# Side-chain swaps in a minibinder against FlaF

The binder covers a mostly helical surface of the flagellar biosynthesis regulatory protein FlaF from Ahrensia sp. R2A130, where leucine, isoleucine and valine side chains form a nonpolar patch bordered by polar and charged residues.

Target sequence: MIMGQFGYAETNANSGKAARAGERALLRQSIDLLKLAKEQGTQSKAAVEAVYFTNRLWTAFIEDLGGEENRLEPTLRANLISIGISILRSTGRIREGDETAIDEIVEVSGIILDGLR

Starting binder, 70 residues: MSEKEKFIKEWEEFLEELEKSGLEEVARAYDEGGYEIYEAMKSDDPEIRRLGLRFQARIAAILLKKKYKQ

Here is the predicted structure of the unmutated complex.
Amino acid sequence: MIMGQFGYAETNANSGKAARAGERALLRQSIDLLKLAKEQGTQSKAAVEAVYFTNRLWTAFIEDLGGEENRLEPTLRANLISIGISILRSTGRIREGDETAIDEIVEVSGIILDGLR
Amino acid sequence: MSEKEKFIKEWEEFLEELEKSGLEEVARAYDEGGYEIYEAMKSDDPEIRRLGLRFQARIAAILLKKKYKQ
Repeated sequence: MIMGQFGYAETNANSGKAARAGERALLRQSIDLLKLAKEQGTQSKAAVEAVYFTNRLWTAFIEDLGGEENRLEPTLRANLISIGISILRSTGRIREGDETAIDEIVEVSGIILDGLR
Repeated sequence: MSEKEKFIKEWEEFLEELEKSGLEEVARAYDEGGYEIYEAMKSDDPEIRRLGLRFQARIAAILLKKKYKQ
């Protein structure tokens, strides 16, 4: 469960590494689902699942980043929130049949994944 | 050089400089110069929107690496 995983990370004194590993795993899963969606088409069940998972993931990230107790630097928080909002809009484009939105999300997610290594 | 190619080159040079900078210096420079990226992400041109999002993500990745490096 995505929300439950983030909750655990908030209570751990060594939470930086654990949270980062969890976020990397979720981003990897989003990327894998989106790649399958591209193979099967924007109107496929795979695309529905990829959009659903990706929306839940980035909604959770945005909520965490916007929370009053989030301790990331303000610039990084704002930057990641802006990215998240753009990703959510792009998943809407997938639902409308725009396959290029899949490539955009995969590219951006990979860049963020690299920054969490 | 086209407008898109100039945009890419200018931002690639900016990113190279950010890689060498400290975390606070990167954050300040982005606060002062990031307006162009936000405008690109709202462009009517889909190629410009994608470029803006790409550079936004690359800046985030740089900041994350500096924060979590060792």

The binder's third helix supplies most of the starting interface, lying across target Leu76, Leu80, Ile83, Val108 and Ile111 and reaching the acidic Glu73 and Glu107. Its second helix meets target Thr75. All structures and outcomes here come from computational prediction, not from an assay. Each variant is made from, and compared with, the best design so far, called the incumbent.

1. L63Q with L64V gives a large predicted loss. In the incumbent, both binder leucines rest against target Leu76, and Leu64 also reaches target Gly115 and Leu116. The variant cannot be placed reliably on the target. Loss of nonpolar packing is a plausible cause, though the two swaps cannot be separated.

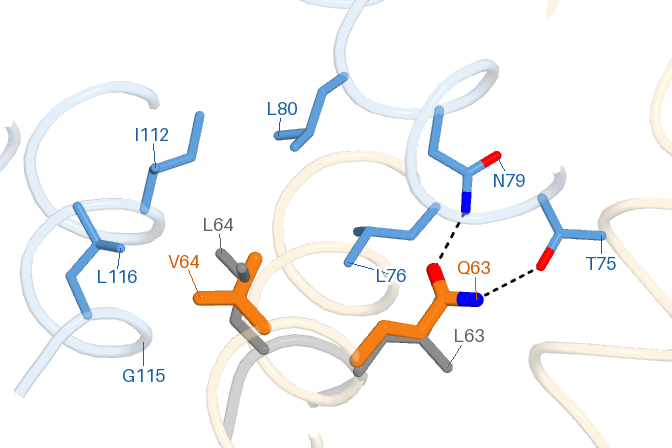
L63Q and L64V near target Leu76, Gly115 and Leu116, with old side chains gray, new ones orange and target residues blue. The close-ups each come from a single predicted structure, whose polar contacts are dashed; the discussion ignores those that don't recur across predictions.

2. A60P is predicted to bind much more weakly. Binder Ala60 touches target Leu80, while the proline also meets target Asn79, Ile83 and Ile112. Proline lacks the amide hydrogen that a helix needs for backbone hydrogen bonding, so distortion or crowding probably outweighs the added contact.

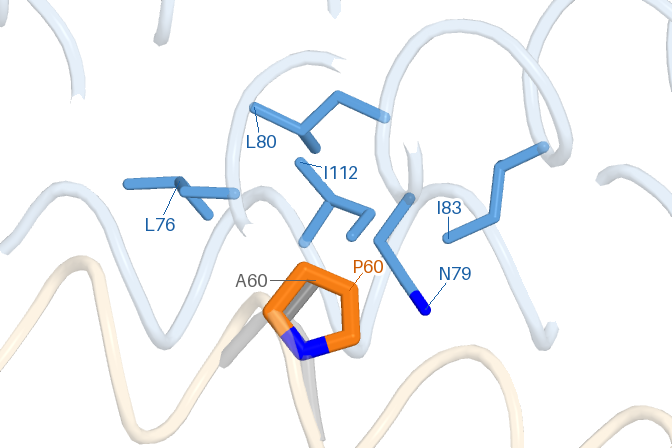
A60P beside target Asn79, Leu80, Ile83 and Ile112.

3. The pair A57Y and I59Q underperforms badly in silico. Binder Ala57 sits against target Val108 and Ile111, whereas binder Ile59 only grazes target Asn79. No dependable model of the new complex emerges. A tyrosine ring may be too large for the alanine's space, although the glutamine could also contribute.

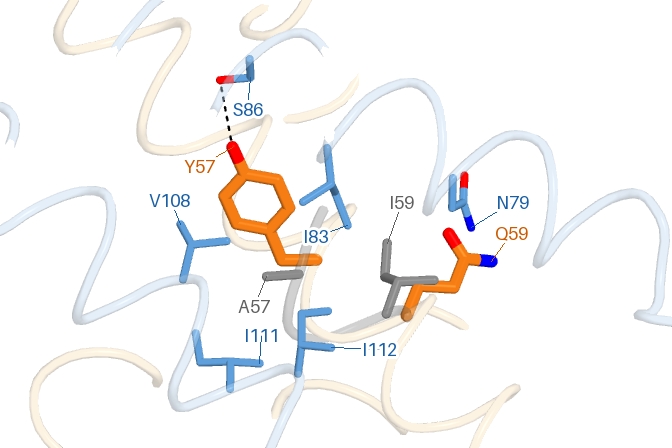
A57Y and I59Q with target Asn79, Val108 and Ile111.

4. With K67Q, predicted binding is improved, and the variant becomes the incumbent. Binder Lys67 forms a salt bridge with target Glu73; the glutamine instead hydrogen-bonds to that residue's backbone and stays against target Leu72. Binder Asp31 also gains packing with target Thr75. A shorter, neutral amide may suit this target loop better than a flexible charged chain.

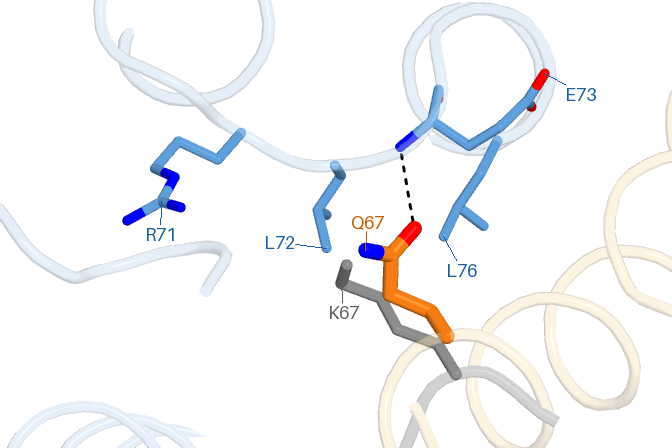
K67Q next to target Leu72 and Glu73.

5. R50Q and Y68A together yield a predicted gain, and both are carried forward. Binder Arg50 lies against target Asp103 and Glu104 and pairs with Glu107, whereas the glutamine hydrogen-bonds to Glu107 and the Glu104 backbone. Trimming binder Tyr68 removes a hydrogen bond to the target Met1 backbone and most contact with target Arg20, which now bonds to the backbone of binder Leu64. Either change could account for the gain.

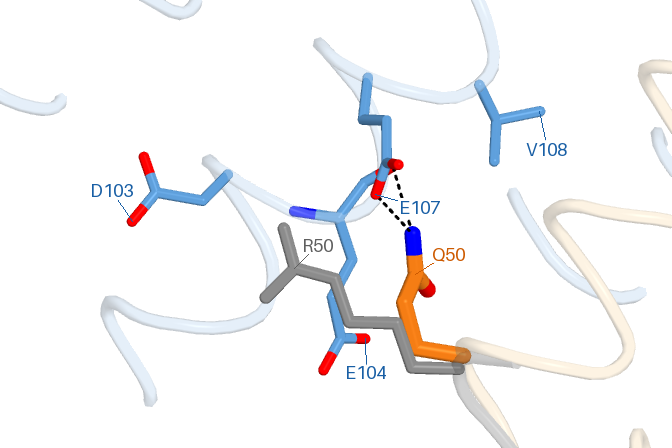
R50Q among target Asp103, Glu104 and Glu107.

6. K65R leaves predicted binding essentially unchanged, so the incumbent stays. Binder Lys65 touches target Asp114 and Gly115, forming a salt bridge with the aspartate, while the arginine keeps only the Gly115 contact. That salt bridge appears to contribute little, as is common for ion pairs exposed to water.

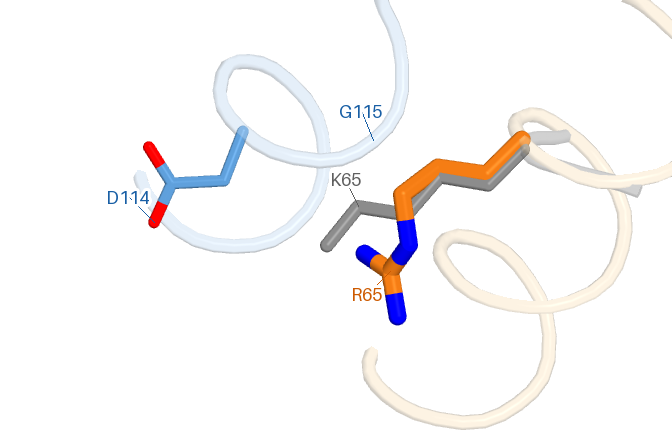
K65R alongside target Asp114 and Gly115.

7. L53Q performs about as well as the incumbent in silico and is not kept. Binder Leu53 nestles against target Ile83, Ser86 and Val108; the glutamine hydrogen-bonds to target Ser86 and Glu104. Among nearby adjustments, binder Met41 meets target Ile83 and binder Arg49 pairs with target Glu104. The new interactions may offset the lost leucine packing.

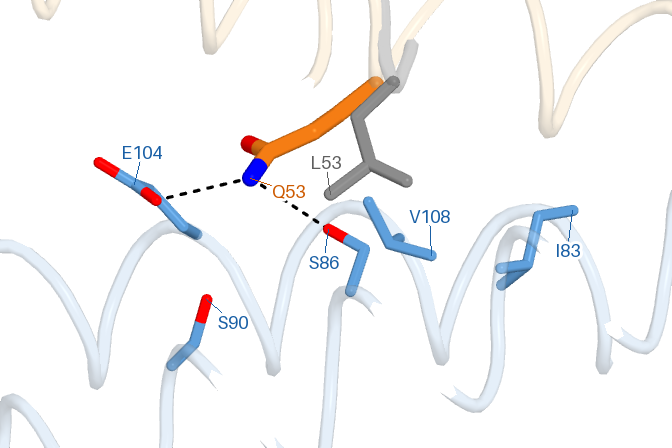
L53Q with target Ile83, Ser86, Glu104 and Val108.

8. Combining A60S with L64V is predicted to destabilize the complex severely. Binder position 60 moves from target Leu80 to Ile83, and position 64 exchanges target Gly115 and Leu116 for Asn79 and Leu80 while losing its backbone bond to Arg20. The binder's second helix also loses packing at target Glu73 and Thr75. This pattern suggests that the whole binder shifts on the surface.

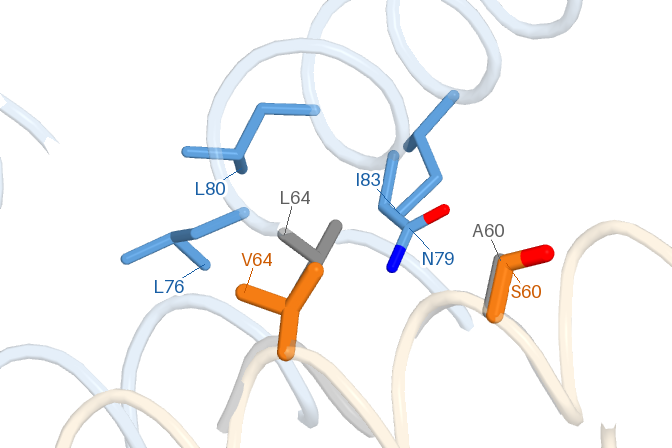
A60S and L64V near target Leu76, Asn79, Leu80 and Ile83, with the old binder overlaid on the new pose.

9. Y30F makes no appreciable difference to predicted binding, and the tyrosine stays. Binder Tyr30 leans on target Thr75, while the phenylalanine only brushes Thr75 and Asn79. Neither the hydroxyl nor close packing by this ring seems essential.

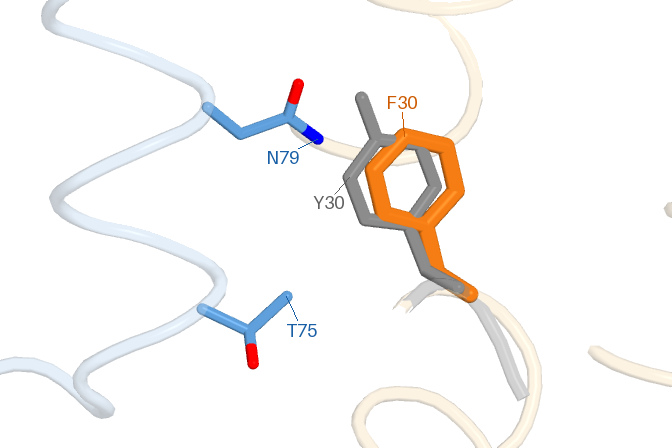
Y30F beside target Thr75 and Asn79.

10. For A27V with L64K, predicted binding is sharply reduced. In the incumbent, binder Ala27 contacts target Thr75, and binder Leu64 contacts target Leu76, Gly115 and Leu116. The variant has no trustworthy bound arrangement to compare. Burying a lysine's charge among leucines would probably be costly, but the larger valine may also interfere.

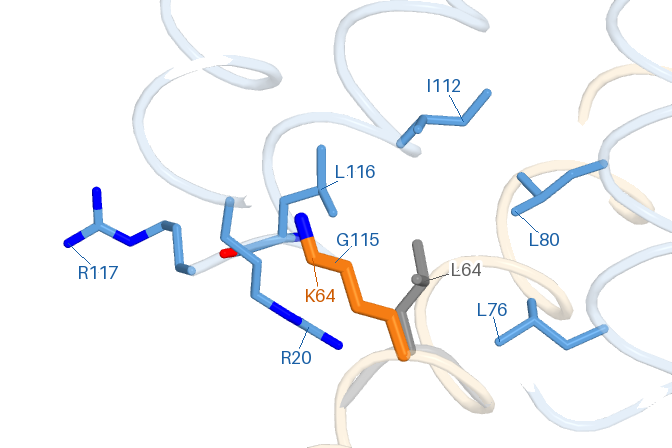
L64K near target Leu76, Gly115 and Leu116, with the variant overlaid on the earlier design's pose.

11. R49L produces a large predicted loss. Neither binder Arg49 nor the leucine holds a consistent contact with the target, and the only contact gained is between binder Tyr30 and target Asn79. The contacts do not explain this result.

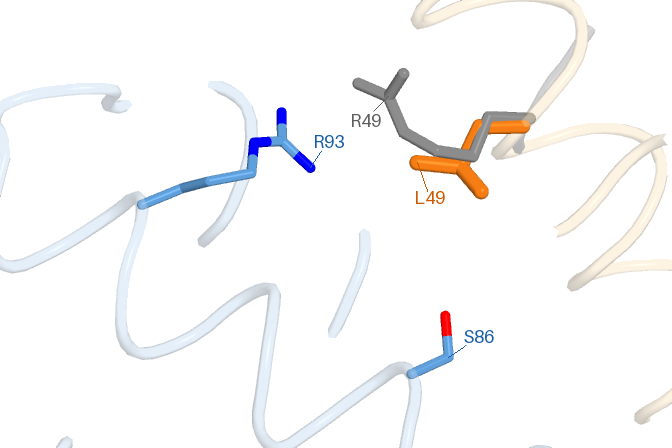
R49L with target Ser86 and Arg93.

12. The variant carrying S21M and R58K outperforms the incumbent in silico and replaces it. Binder position 21 lies in a loop and has no persistent target contact before or after the swap. At binder position 58, lysine rests on target Ile111 just as arginine does. The contacts offer no reason for the gain, and neither swap can be singled out.

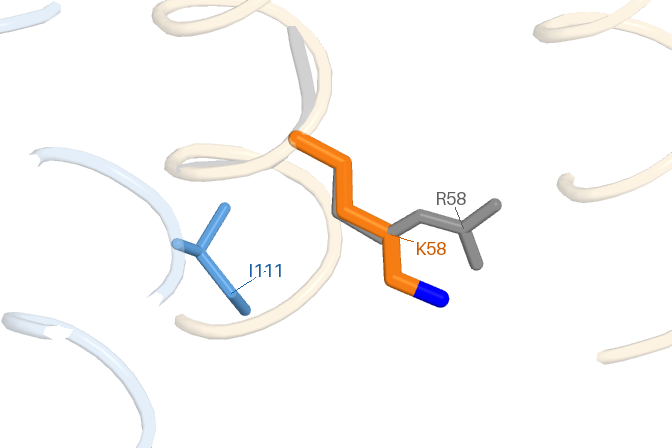
R58K next to target Ile111.

13. K58Q plus L63R is predicted to bind far more weakly. Binder position 58 keeps its contact with target Ile111. Binder Arg63 retains the leucine's contact with target Leu76 and adds a salt bridge to Glu73 and a hydrogen bond to Thr75. However, binder Ala27 loses both of those partners and binder Tyr30 loses Thr75, suggesting that the arginine displaces the second helix.

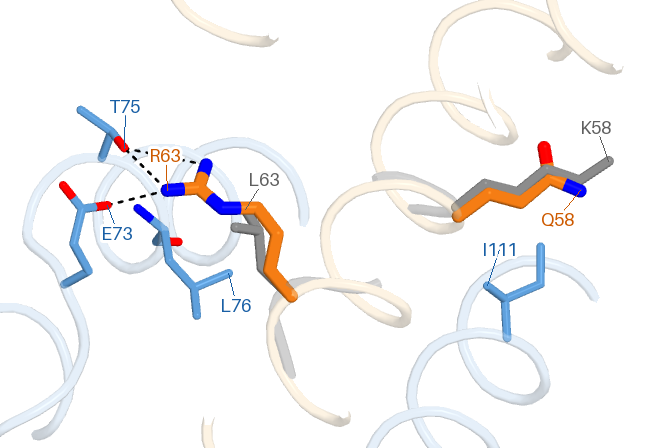
K58Q and L63R with target Glu73, Thr75, Leu76 and Ile111.

14. Predicted binding is reduced by L64Y with Q70N. Like binder Leu64, the tyrosine touches target Leu76, Leu80 and Leu116, but it exchanges Gly115 for Leu72. Elsewhere, binder Ala27, Asp31 and Ala57 lose packing, while binder position 70 has no regular target partner in either form. The bulkier ring may alter how the binder seats, though it is not tested alone.

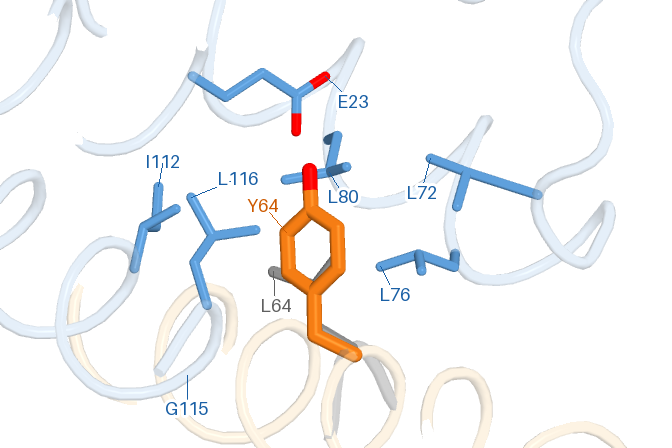
L64Y among target Leu72, Leu76, Leu80 and Leu116.

15. V26A with K65R is predicted to bind more tightly and becomes the incumbent. Binder position 26 makes no sustained target contact with either side chain. Binder Arg65 again gives up the salt bridge to target Asp114, while binder Gln56 gains a hydrogen bond to target Asn79 and binder Tyr30 leaves target Thr75. Since K65R alone is neutral in variant 6, an indirect effect of V26A or of the combination is plausible, but the backgrounds differ.

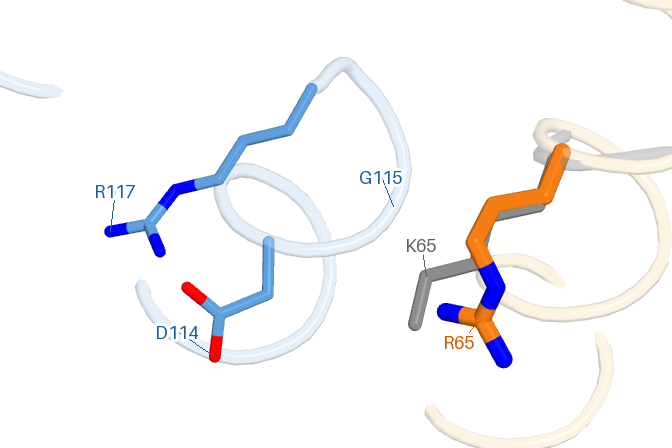
K65R near target Asp114, Gly115 and Arg117.

16. With A60S, predicted binding is about the same, and alanine is retained. The serine touches target Leu80 as binder Ala60 does, with some contacts gained and others lost nearby. A small polar side chain appears to fit here. This points to L64V as the likelier source of the loss in variant 8, albeit on an earlier incumbent.

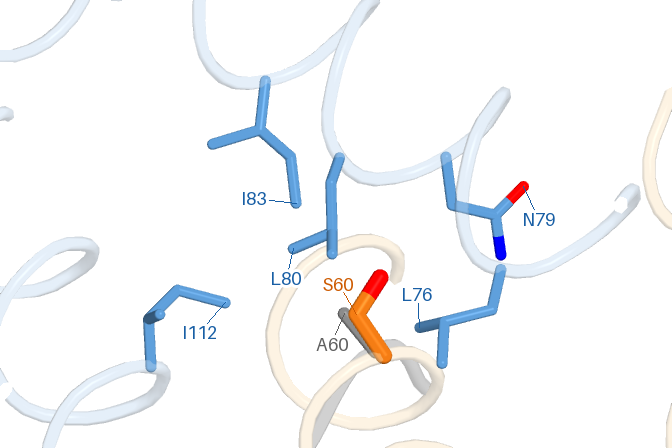
A60S beside target Asn79, Leu80 and Ile83.

17. A60P, applied to the present incumbent, is predicted to destabilize the complex greatly. The proline again extends beyond target Leu80 to Asn79, Ile83 and Ile112, while binder Met41 loses target Ser82 and binder Leu53 loses target Ile83. The agreement with variant 2 supports the inference that this part of the helix cannot accommodate proline.

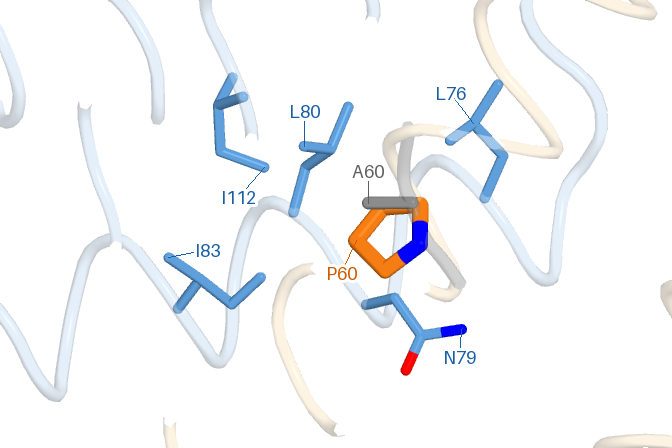
A60P with target Leu76, Asn79, Leu80, Ile83 and Ile112.

18. Q50R together with Q56F underperforms in silico. Binder Arg50 restores the salt bridge to target Glu107 in place of the glutamine's hydrogen bonds. Binder Phe56 lies against target Asn79, Ser82 and Ile83, but its ring cannot reproduce the hydrogen bonds from Gln56 to Asn79 and Ser82. Lost hydrogen bonding at either position may explain the result.

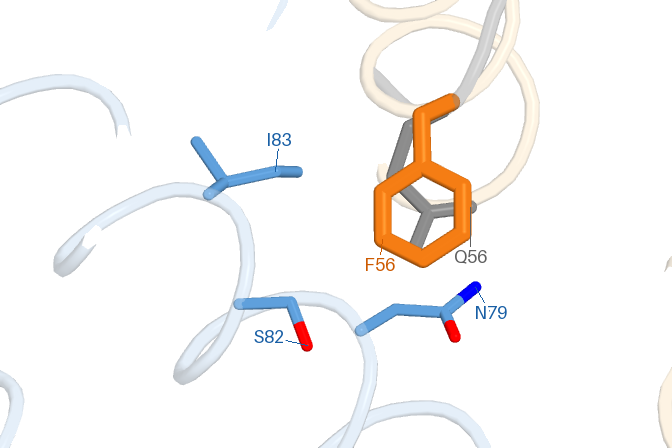
Q56F against target Asn79, Ser82 and Ile83.

19. A57Y on its own brings a large predicted loss. Binder Ala57 fits against target Ile111 and Ile112, whereas the tyrosine meets target Ile83, Val108 and Ile111. Binder Gln50 loses its hold on target Glu104, and binder Met41 parts from target Ser82. The ring probably wedges this region apart, which would also be consistent with variant 3.

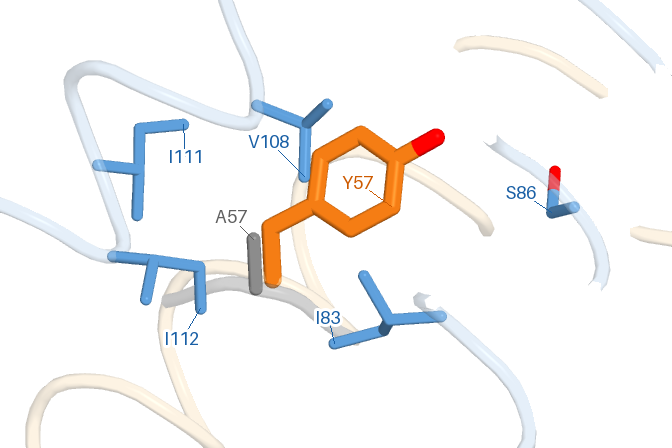
A57Y among target Ile83, Val108, Ile111 and Ile112.

The best design overall is variant 15, which carries S21M, V26A, R50Q, R58K, K65R, K67Q and Y68A. It is predicted to bind much more tightly than the starting design, and its interface is modelled with confidence.

Final binder: MSEKEKFIKEWEEFLEELEKMGLEEAARAYDEGGYEIYEAMKSDDPEIRQLGLRFQAKIAAILLRKQAKQ

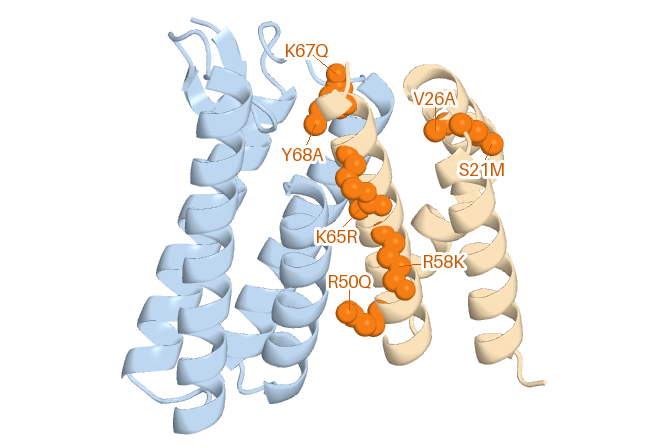
The final complex, with the target pale blue, the binder pale orange and side chains that differ from the start shown as orange spheres.

Against this target, the predictions favor an unbroken helix that fits closely onto the nonpolar patch. Binder positions 57 and 60 call for small side chains: alanine at 57, facing target Ile111 and Ile112, and alanine or serine at 60, facing target Leu80. Leucine is favored at binder positions 63 and 64, around target Leu76. Every variant replacing either leucine fares worse, although each includes a second swap.

Around the patch, the predictions favor binder glutamines that make hydrogen bonds. The evidence is clearest at position 67, against the target Glu73 backbone. It comes only from paired swaps at position 50, near target Glu104 and Glu107, and at position 56, near target Asn79 and Ser82. There is latitude at binder positions 30 (tyrosine or phenylalanine), 53 (leucine or glutamine) and 65 (lysine or arginine).

The predictions argue against proline at binder position 60, a bulky ring at 57 and, for reasons the contacts leave open, leucine in place of Arg49. They also disfavor variants that put charge at 63 or 64, even where the new side chain gains a salt bridge.